The target is a 2'-5' RNA ligase from Actinomycetes.

Target sequence: MEPTQSALIVPIPEAEPAVSGLRERLDSAARWGIPAHITVLYPFLSPAQLTPAVLAAVRLVAAGVPRFFLSLDRIAWFTDRVLWLAPDPAEPFRELTNRIATRFPQAQPYEGVFDEVVPHLTVGHDHPKADLDAAAEQVRPHLPIRARVTSLRLITGLPQGAGSWHTVTDFPLG

Starting minibinder sequence: MRRSLAIAVLRYNSSSGSLSSSKTLEVPMDPEGFQKFKAFLEKRGKTTKSPDVKELLLDFAEERFGLDLSEFRR

Predicted structure:
């Protein structure tokens, strides 16, 4: 099956010991083959549009954002449906999203309807609240999780395709 | 199967005399949810470029999630 979608993410391998088992049960993206991550932009351009010129442009954008340290230090929620970990600082992720969306306005998150997106690392979504509460208590002793962000990753895959998402390339940050 | 790849934030600024304030609403959104929002707009003769799109998003979120969002309205 040929991939139909792409995304730009920041993988956070330092979170895997705390969240990988939980994400495999509770986060559909894990079943699609996506590691623990903070999404910068999804959907990005179609795979057919990922020309060498596009990849070079993404590389230039990434090179303009300095590498940085973060801490995943807070458990957070939207309503009772989505459990996620908040990065501190969040602003470098917003900067990455804004710069990509400026360079590729056709990939503007949600057609520009929202003022910004909230950077987050999903642990689980759309499961009974009790299951998500138990997951929150399992991850809490691991916080804070310290990480170093050094690259932006382009992935492609099929929506709802188990194991279908794969890395195209990594783009170093500045 | 749902994906939680983004949580979007609405920010509102209001000014009254020399004062200003902002309010933040976090709306869970994925591509499927956004397509439902676009269908909601289409039924009302609106688009994502309509000047009242943020008010319409509040209407949509109230319907979809059963929320009372009156504190976020102008």
């Amino acid at each position: 099956m040929e991939p139909t979608q792409s995304a730009l993410i920041v993988p956070i391998p330092e979170a895997e010991p705390a969240v990988s088992g939980l994400r495999e049960r509770l986060d559909s993206a894990a079943r699609w083959g996506i590691p623990a991550h903070i999404t910068v932009l999804y959907p990005f351009l179609s795979p057919a549009q990922l020309t060498p010129a596009v990849l070079a442009a993404v590389r230039l954008v990434a090179a303009g954002v300095p590498r940085f340290f973060l801490s995943l230090d807070r458990i957070a929620w939207f309503t009772d449906r989505v459990l996620w970990l908040a990065p501190d600082p969040a602003e470098p992720f917003r900067e990455l999203t804004n710069r990509i969306a400026t360079r590729f306005p056709q990939a503007q998150p949600y057609e520009g309807v929202f003022d910004e997106v909230v950077p987050h690392l999903t642990v689980g979504h759309d499961h009974p609240k009790a299951d998500l509460d138990a997951a929150a208590e399992q991850v809490r002793p691991h916080l804070p999780i310290r990480a170093r962000v050094t690259s932006l990753r382009l992935i492609t895959g099929l929506p709802q395709g188990a194991g279908s998402w794969h890395t195209v390339t990594d783009f170093p940050l500045g | 199967m749902r994906r939680s790849l983004a949580i979007a934030v609405l920010r509102y600024n209001s000014s009254s005399g020399s004062l200003s304030s902002s309010k933040t609403l976090e709306v869970p959104m994925d591509p499927e949810g956004f397509q439902k929002f676009k269908a909601f707009l289409e039924k009302r003769g609106k688009t994502t470029k309509s000047p009242d799109v943020k008010e319409l998003l509040l209407d949509f979120a109230e319907e979809r999630f059963g929320l009372d969002l009156s504190e976020f309205r102008r």

Every structure and effect described here was predicted by a structural model, and although plausible, none has been verified by experiment.

The first design made the changes Arg11Gln + Tyr12Ser in the first strand of the starting binder, which served as the initial template. Arg11 had rested against the target's Asp115 and Glu116, with a backbone hydrogen bond to the former and a salt bridge to the latter, while Tyr12 had no lasting contact. With these changes, predicted binding held roughly steady. Gln11 kept only the backbone bond, and Ser12 stayed clear of the target, so the salt bridge appeared dispensable. The template was unchanged.

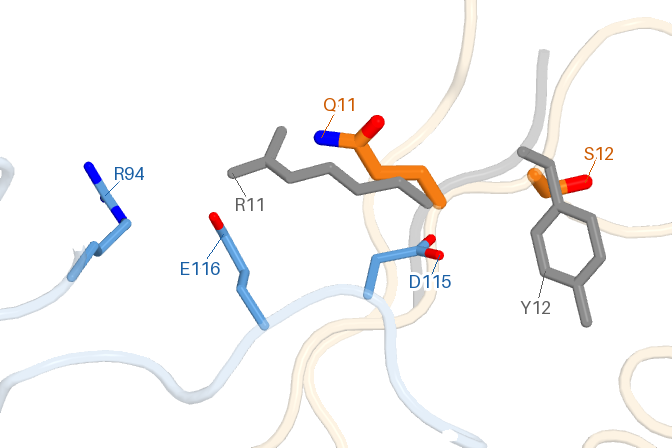
Arg11Gln + Tyr12Ser near the target's Arg94, Asp115 and Glu116, with old side chains in gray, new ones in orange and target residues in blue. Here and below, any dashes link polar atoms that lie close in one sampled model; the text follows the consensus of the predictions, so the two can differ.

Pro28Asn changed the loop after the binder's second strand, where proline had lain against the target's Phe78. The sequence containing it was predicted to bind more loosely and was dropped. The model could not place it reliably on the target. Asparagine is more polar and flexible than proline, so it may have suited the aromatic ring poorly or let the loop slacken.

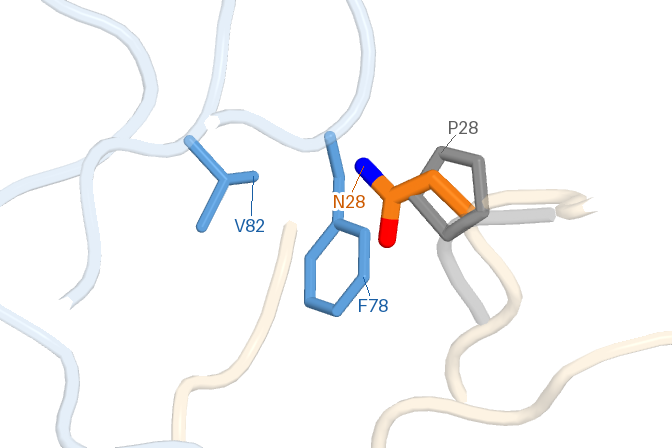
Pro28Asn beside the target's Phe78 and Val82.

Leu5Phe + Ala6Gly altered the binder's N-terminal loop. Leu5 had touched the target's Tyr42 and hydrogen-bonded through its backbone to Thr39, and Ala6 had touched Tyr110. The computed affinity conferred by the pair exceeded that of the template, which this design replaced. Phe5 only grazed Tyr110 and Gly6 made no persistent contact, though the binder's Arg2 now leaned on the target's His125. These contacts did little to explain the gain, and neither change could be credited alone.

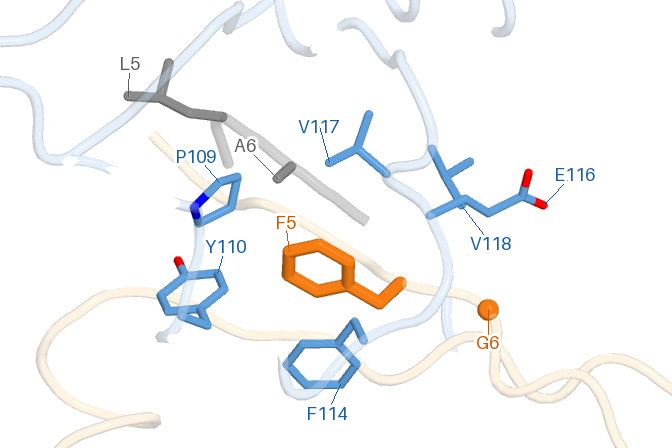
Leu5Phe + Ala6Gly, with the old binder overlaid on the new pose, near target residues including Tyr110, Phe114 and Val118.

Met1Ala + Val53Ala shortened two hydrophobic side chains: Met1, at the binder's tip, had met the target's Tyr42, and Val53, in the second helix, had met Val113. Judged against the template, this variant's modelled hold was looser, and it was set aside. Neither alanine kept up a contact, and the binder shifted, with its first helix reaching the target's Pro159 and Gln160 but losing contact with Pro43 and Val113. Reduced nonpolar contact was a plausible cause.

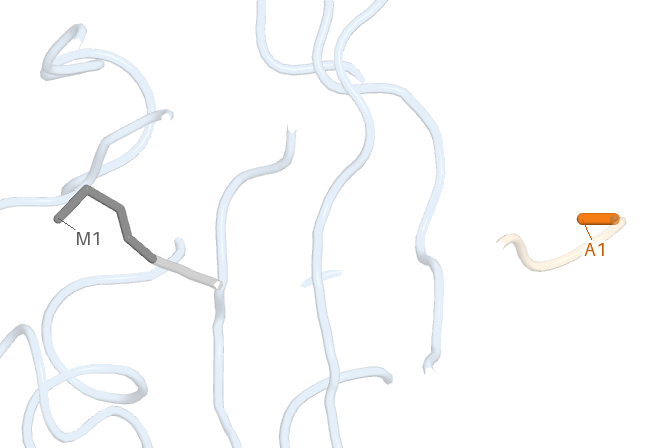
Met1Ala, with the old binder overlaid on the new pose and no target residue near enough to be drawn.

In Phe5Trp + Glu32Leu, both original residues had been at the margin of the interface, Phe5 brushing the target's Tyr110 and Glu32, in the first helix, brushing Gln160. The predicted verdict was reduced binding, so the template stayed. Trp5 found no stable partner, while Leu32 settled against Gln160. The binder's Lys49 gained a hydrogen bond to the backbone of the target's Glu111, but its Pro31 and Phe34 parted from Pro43 and Val113, respectively. The added hydrophobic bulk may have unseated the helix, though either change could have been responsible.

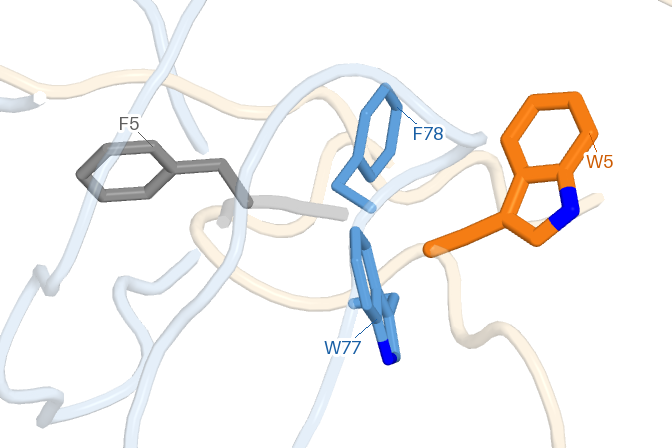
Phe5Trp near the target's Trp77 and Phe78, with the old binder overlaid on the new pose.

Met1Glu + Met29Glu put acids in place of two loop methionines. Met1 had touched the target's Tyr42, and Met29 had nestled against Tyr110 and Phe114, with a backbone hydrogen bond to Tyr110. This variant's computed binding was far weaker than the template's, and it was discarded. No dependable pose emerged. Burying a carboxylate against aromatic rings is costly, which made position 29 a likely culprit, although it was never changed alone.

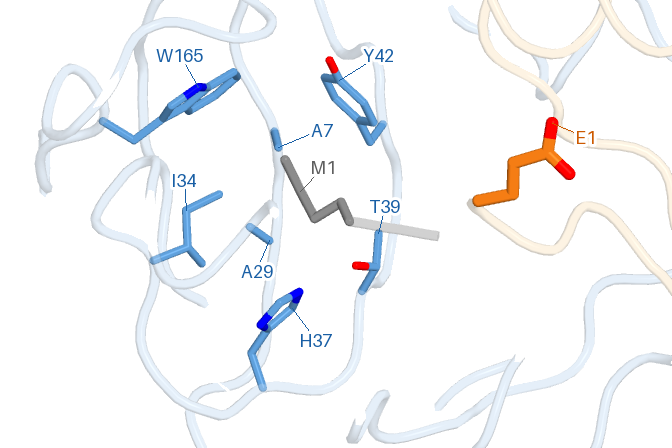
Met1Glu, with the variant overlaid on the earlier pose, near target residues including Ile34, Thr39 and Tyr42.

Ser4Arg + Pro31Ile changed a loop serine that had skimmed the target's His120 and a proline in the first helix that had sat against Tyr42 and Pro43. With this pair, predicted binding improved, and the design became the template. The binder moved, leaving Arg4 in light contact with the target's Glu116, Val117 and Val118. Ile31 stayed on Tyr42, where the binder's Phe34 joined it, and Glu32 reached the target's Trp32. Better seating of the helix on these aromatic residues may have helped, but the changes were not separated.

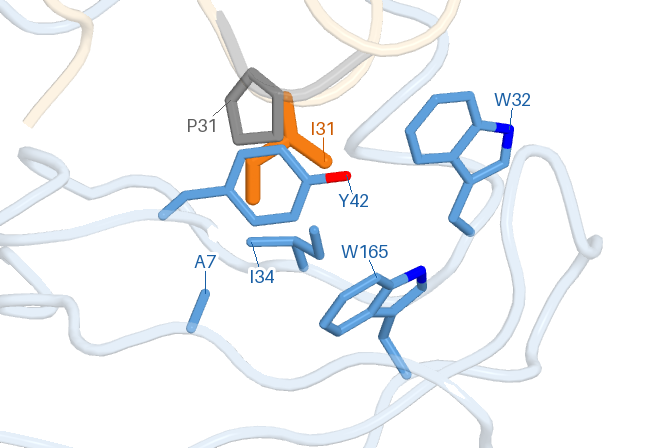
Pro31Ile near the target's Trp32, Ile34 and Tyr42, with the old binder overlaid on the new pose.

Ile7Gly removed a side chain from the first strand that, in the current template, only grazed the target's Asp115. The sequence containing it was predicted to bind more tightly and was carried forward. The Gly7 backbone hydrogen-bonded to the target's His120 and to the backbone of Val118, and the binder's Leu10 came to rest on Phe114. Ile7 had made the same Val118 bond in the starting design, so its branched side chain had probably become a poor fit as the pose evolved, and removing it let the strand close in again.

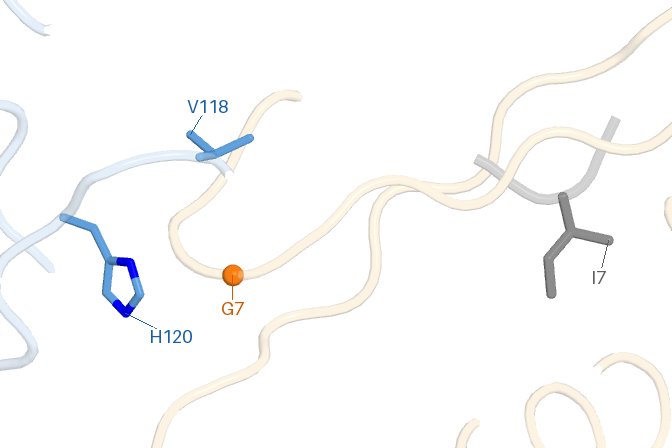
Ile7Gly beside the target's Val118 and His120, with the old binder overlaid on the new pose.

Phe34His + Lys54Phe changed a residue in each helix. Phe34 had fitted among the target's Tyr42, Pro43, Tyr110 and Glu111, and Lys54 had formed a salt bridge with Asp115. Against the template, this variant's modelled grip was looser, and it was not kept. His34 retained those neighbours except Pro43, while Phe54 gave up the salt bridge and took the place of the binder's Val53 on the target's Val113. The smaller, more polar histidine may have filled the largely aromatic site less well, though the change at position 54 could also have contributed.

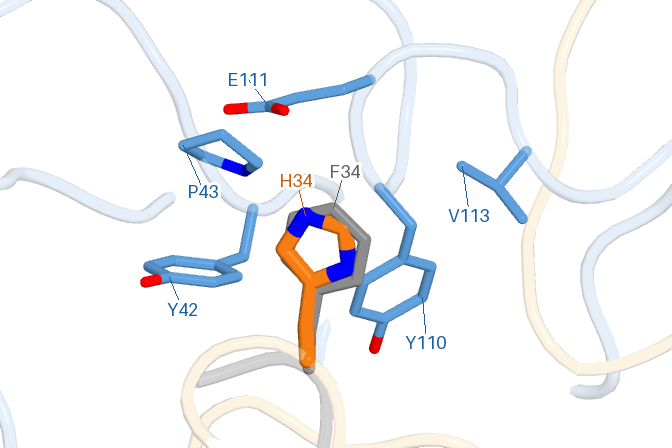
Phe34His among the target's Tyr42, Pro43, Tyr110, Glu111 and Val113.

Ala8Asp + Val27Asp replaced a residue in each strand, both of which had lain against the target's Phe114. The affinity predicted for this pair trailed far behind that of the template, which was retained. Asp8 lost contact and Asp27 hardly reached the ring. The binder shifted, and its Val9 lost its backbone hydrogen bonds to the target's Asp115 and Glu116. Acids beside a hydrophobic ring, and close to acidic target residues, probably pried the paired strands apart.

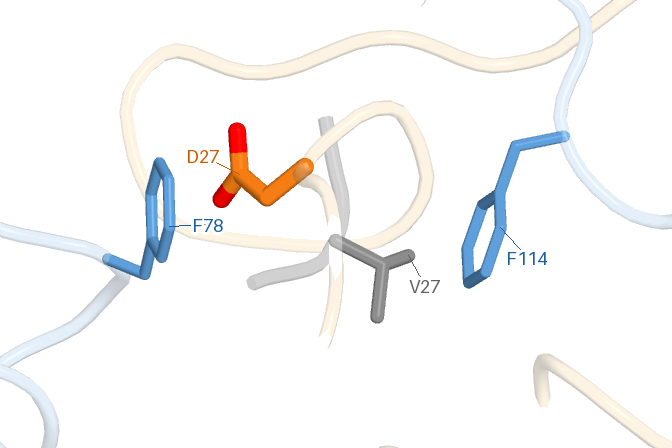
Val27Asp near the target's Phe78 and Phe114.

Glu26Ala + Phe37Asp came next. Glu26, in the second strand, had only brushed the target's Phe78, whereas Phe37, in the first helix, had pressed against Val113. The computed verdict was greatly reduced binding, and the template stood. The model found no convincing arrangement for the complex. Aspartate is a poor partner for valine and may also have destabilized the helix, but Glu26Ala could not be ruled out.

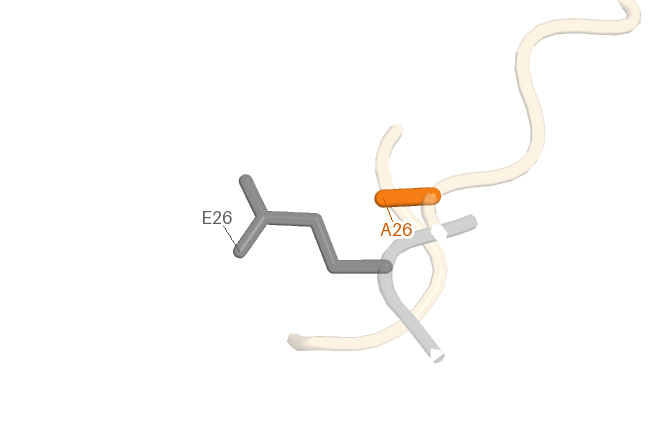
Glu26Ala, with the variant overlaid on the earlier pose and no target residue within drawing range.

Arg11Lys + Glu26Ala paired the same alanine with a change at Arg11, which still had its backbone bond to the target's Asp115 and its salt bridge to Glu116. This variant's predicted binding was much weaker than the template's, so it was dropped. Its placement was again uncertain. Lysine preserves the charge, and glutamine had been tolerated there earlier, so suspicion fell on the shared Glu26Ala. The slight contact of Glu26 did not explain such a loss, but alanine favors strands poorly and might have weakened the binder's fold.

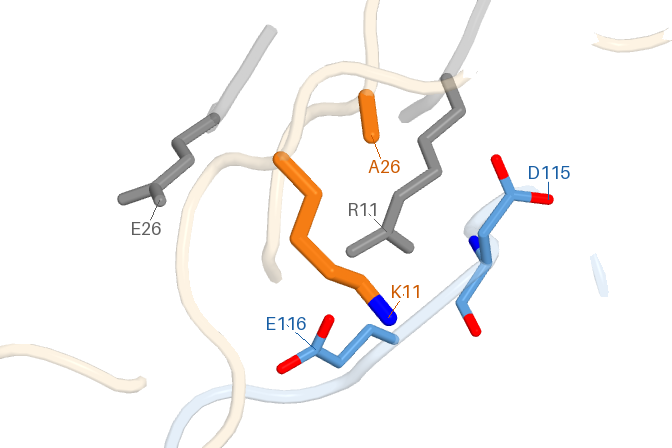
Arg11Lys + Glu26Ala near the target's Asp115 and Glu116, with the variant overlaid on the earlier pose.

Glu26Tyr + Glu32Pro revisited the glutamate at the edge of the target's Phe78, along with one that touched Trp32 and hydrogen-bonded to Ser28 and His125, though it lay near the like charges of Asp27 and Asp126. With these changes, modelled binding stayed about level, and the template was kept. Tyr26 lay against the target's Val118, and Pro32 against Ala29 and Trp32. Nonpolar contact and relief from repulsion may have offset the lost hydrogen bonds. Position 26 evidently did not require an acid.

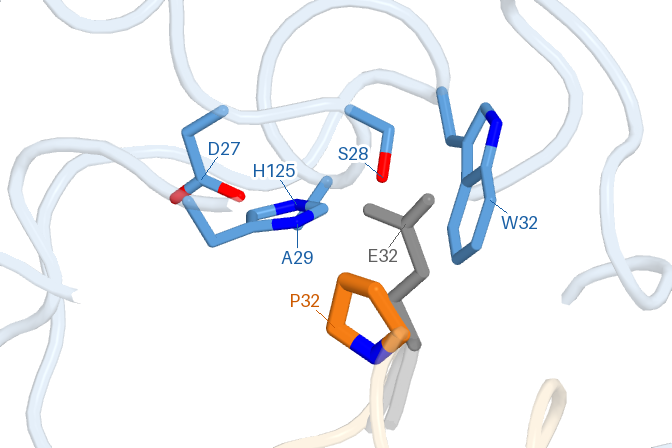
Glu32Pro near the target's Asp27, Ser28, Ala29, Trp32 and His125.

Lys36Leu + Lys49His replaced a first-helix lysine that formed a salt bridge with the target's Asp126 and a loop lysine that hydrogen-bonded to the backbone of Glu111. The sequence containing them was predicted to bind about as tightly as the template and was not adopted. Leu36 merely skimmed the target's Gln160, and His49 had no regular partner. The lost interactions probably contributed little, as is common for polar contacts that compete with water.

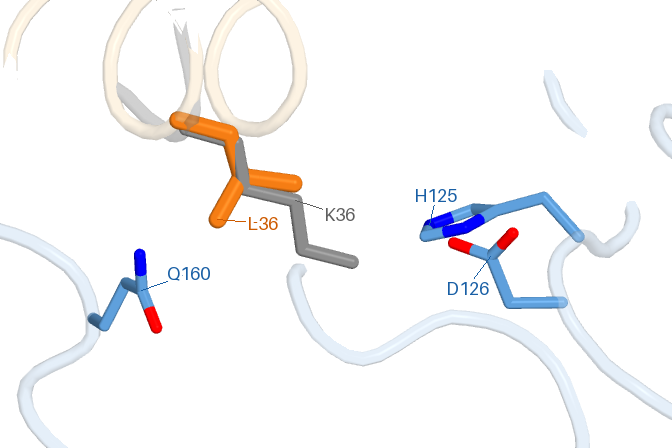
Lys36Leu near the target's His125, Asp126 and Gln160.

Gly7His + Leu10Ile returned to the first strand, where the Gly7 backbone bonded to the target's Val118 and His120, and Leu10 touched Phe114. The computed affinity conferred by the pair surpassed the template's, and both changes were kept. His7 preserved the Val118 bond, hydrogen-bonded to His120 and lay against both that ring and Trp84, while Ile10 spanned Val113 and Phe114. The binder's Arg4 also reached the target's Phe78, and its Phe5 backbone bonded to Trp84. These gains apparently outweighed the lost salt bridges from Arg11 and Lys54, although neither change was isolated. Position 7 thus had room for a side chain, perhaps because a flat ring fitted where a branched one had not.

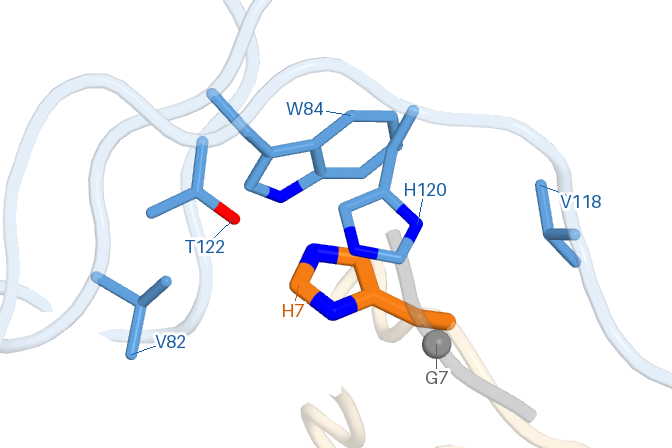
Gly7His among the target's Val82, Trp84, Val118, His120 and Thr122.

That design was the best overall. It differed from the start by Ser4Arg + Leu5Phe + Ala6Gly + Ile7His + Leu10Ile + Pro31Ile, had a confidently modelled interface and was predicted to bind far better.

Final sequence: MRRRFGHAVIRYNSSSGSLSSSKTLEVPMDIEGFQKFKAFLEKRGKTTKSPDVKELLLDFAEERFGLDLSEFRR

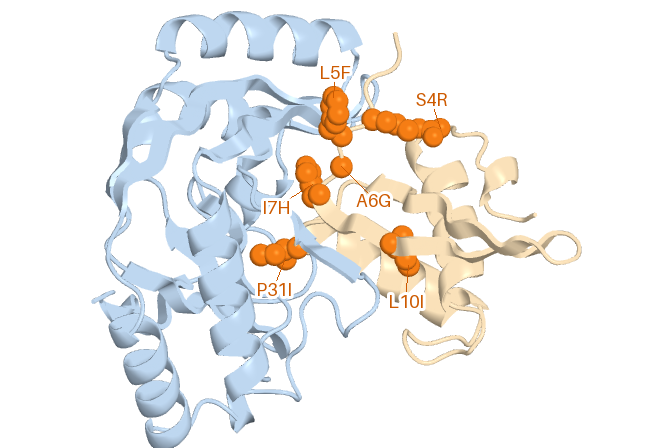
The final complex, with the target in pale blue, the binder in pale orange and side chains that differ from the start as orange spheres.

Overall, the predictions favored a binder strand whose backbone, at positions 7, 9 and 11, paired with the target's Asp115, Glu116 and Val118, with histidine at position 7 against Trp84 and His120. They favored nonpolar side chains at binder positions 8, 10, 27 and 29 around the target's Phe114, and at 37 against Val113. Pro28 suited the target's Phe78, while Ile31 and Phe34 suited the patch around Tyr42. Salt bridges from binder positions 11, 36 and 54 appeared expendable. The predictions weighed most heavily against acids facing the target's Tyr110, Val113 and Phe114 and against alanine at binder position 26, although all of those results came from paired changes.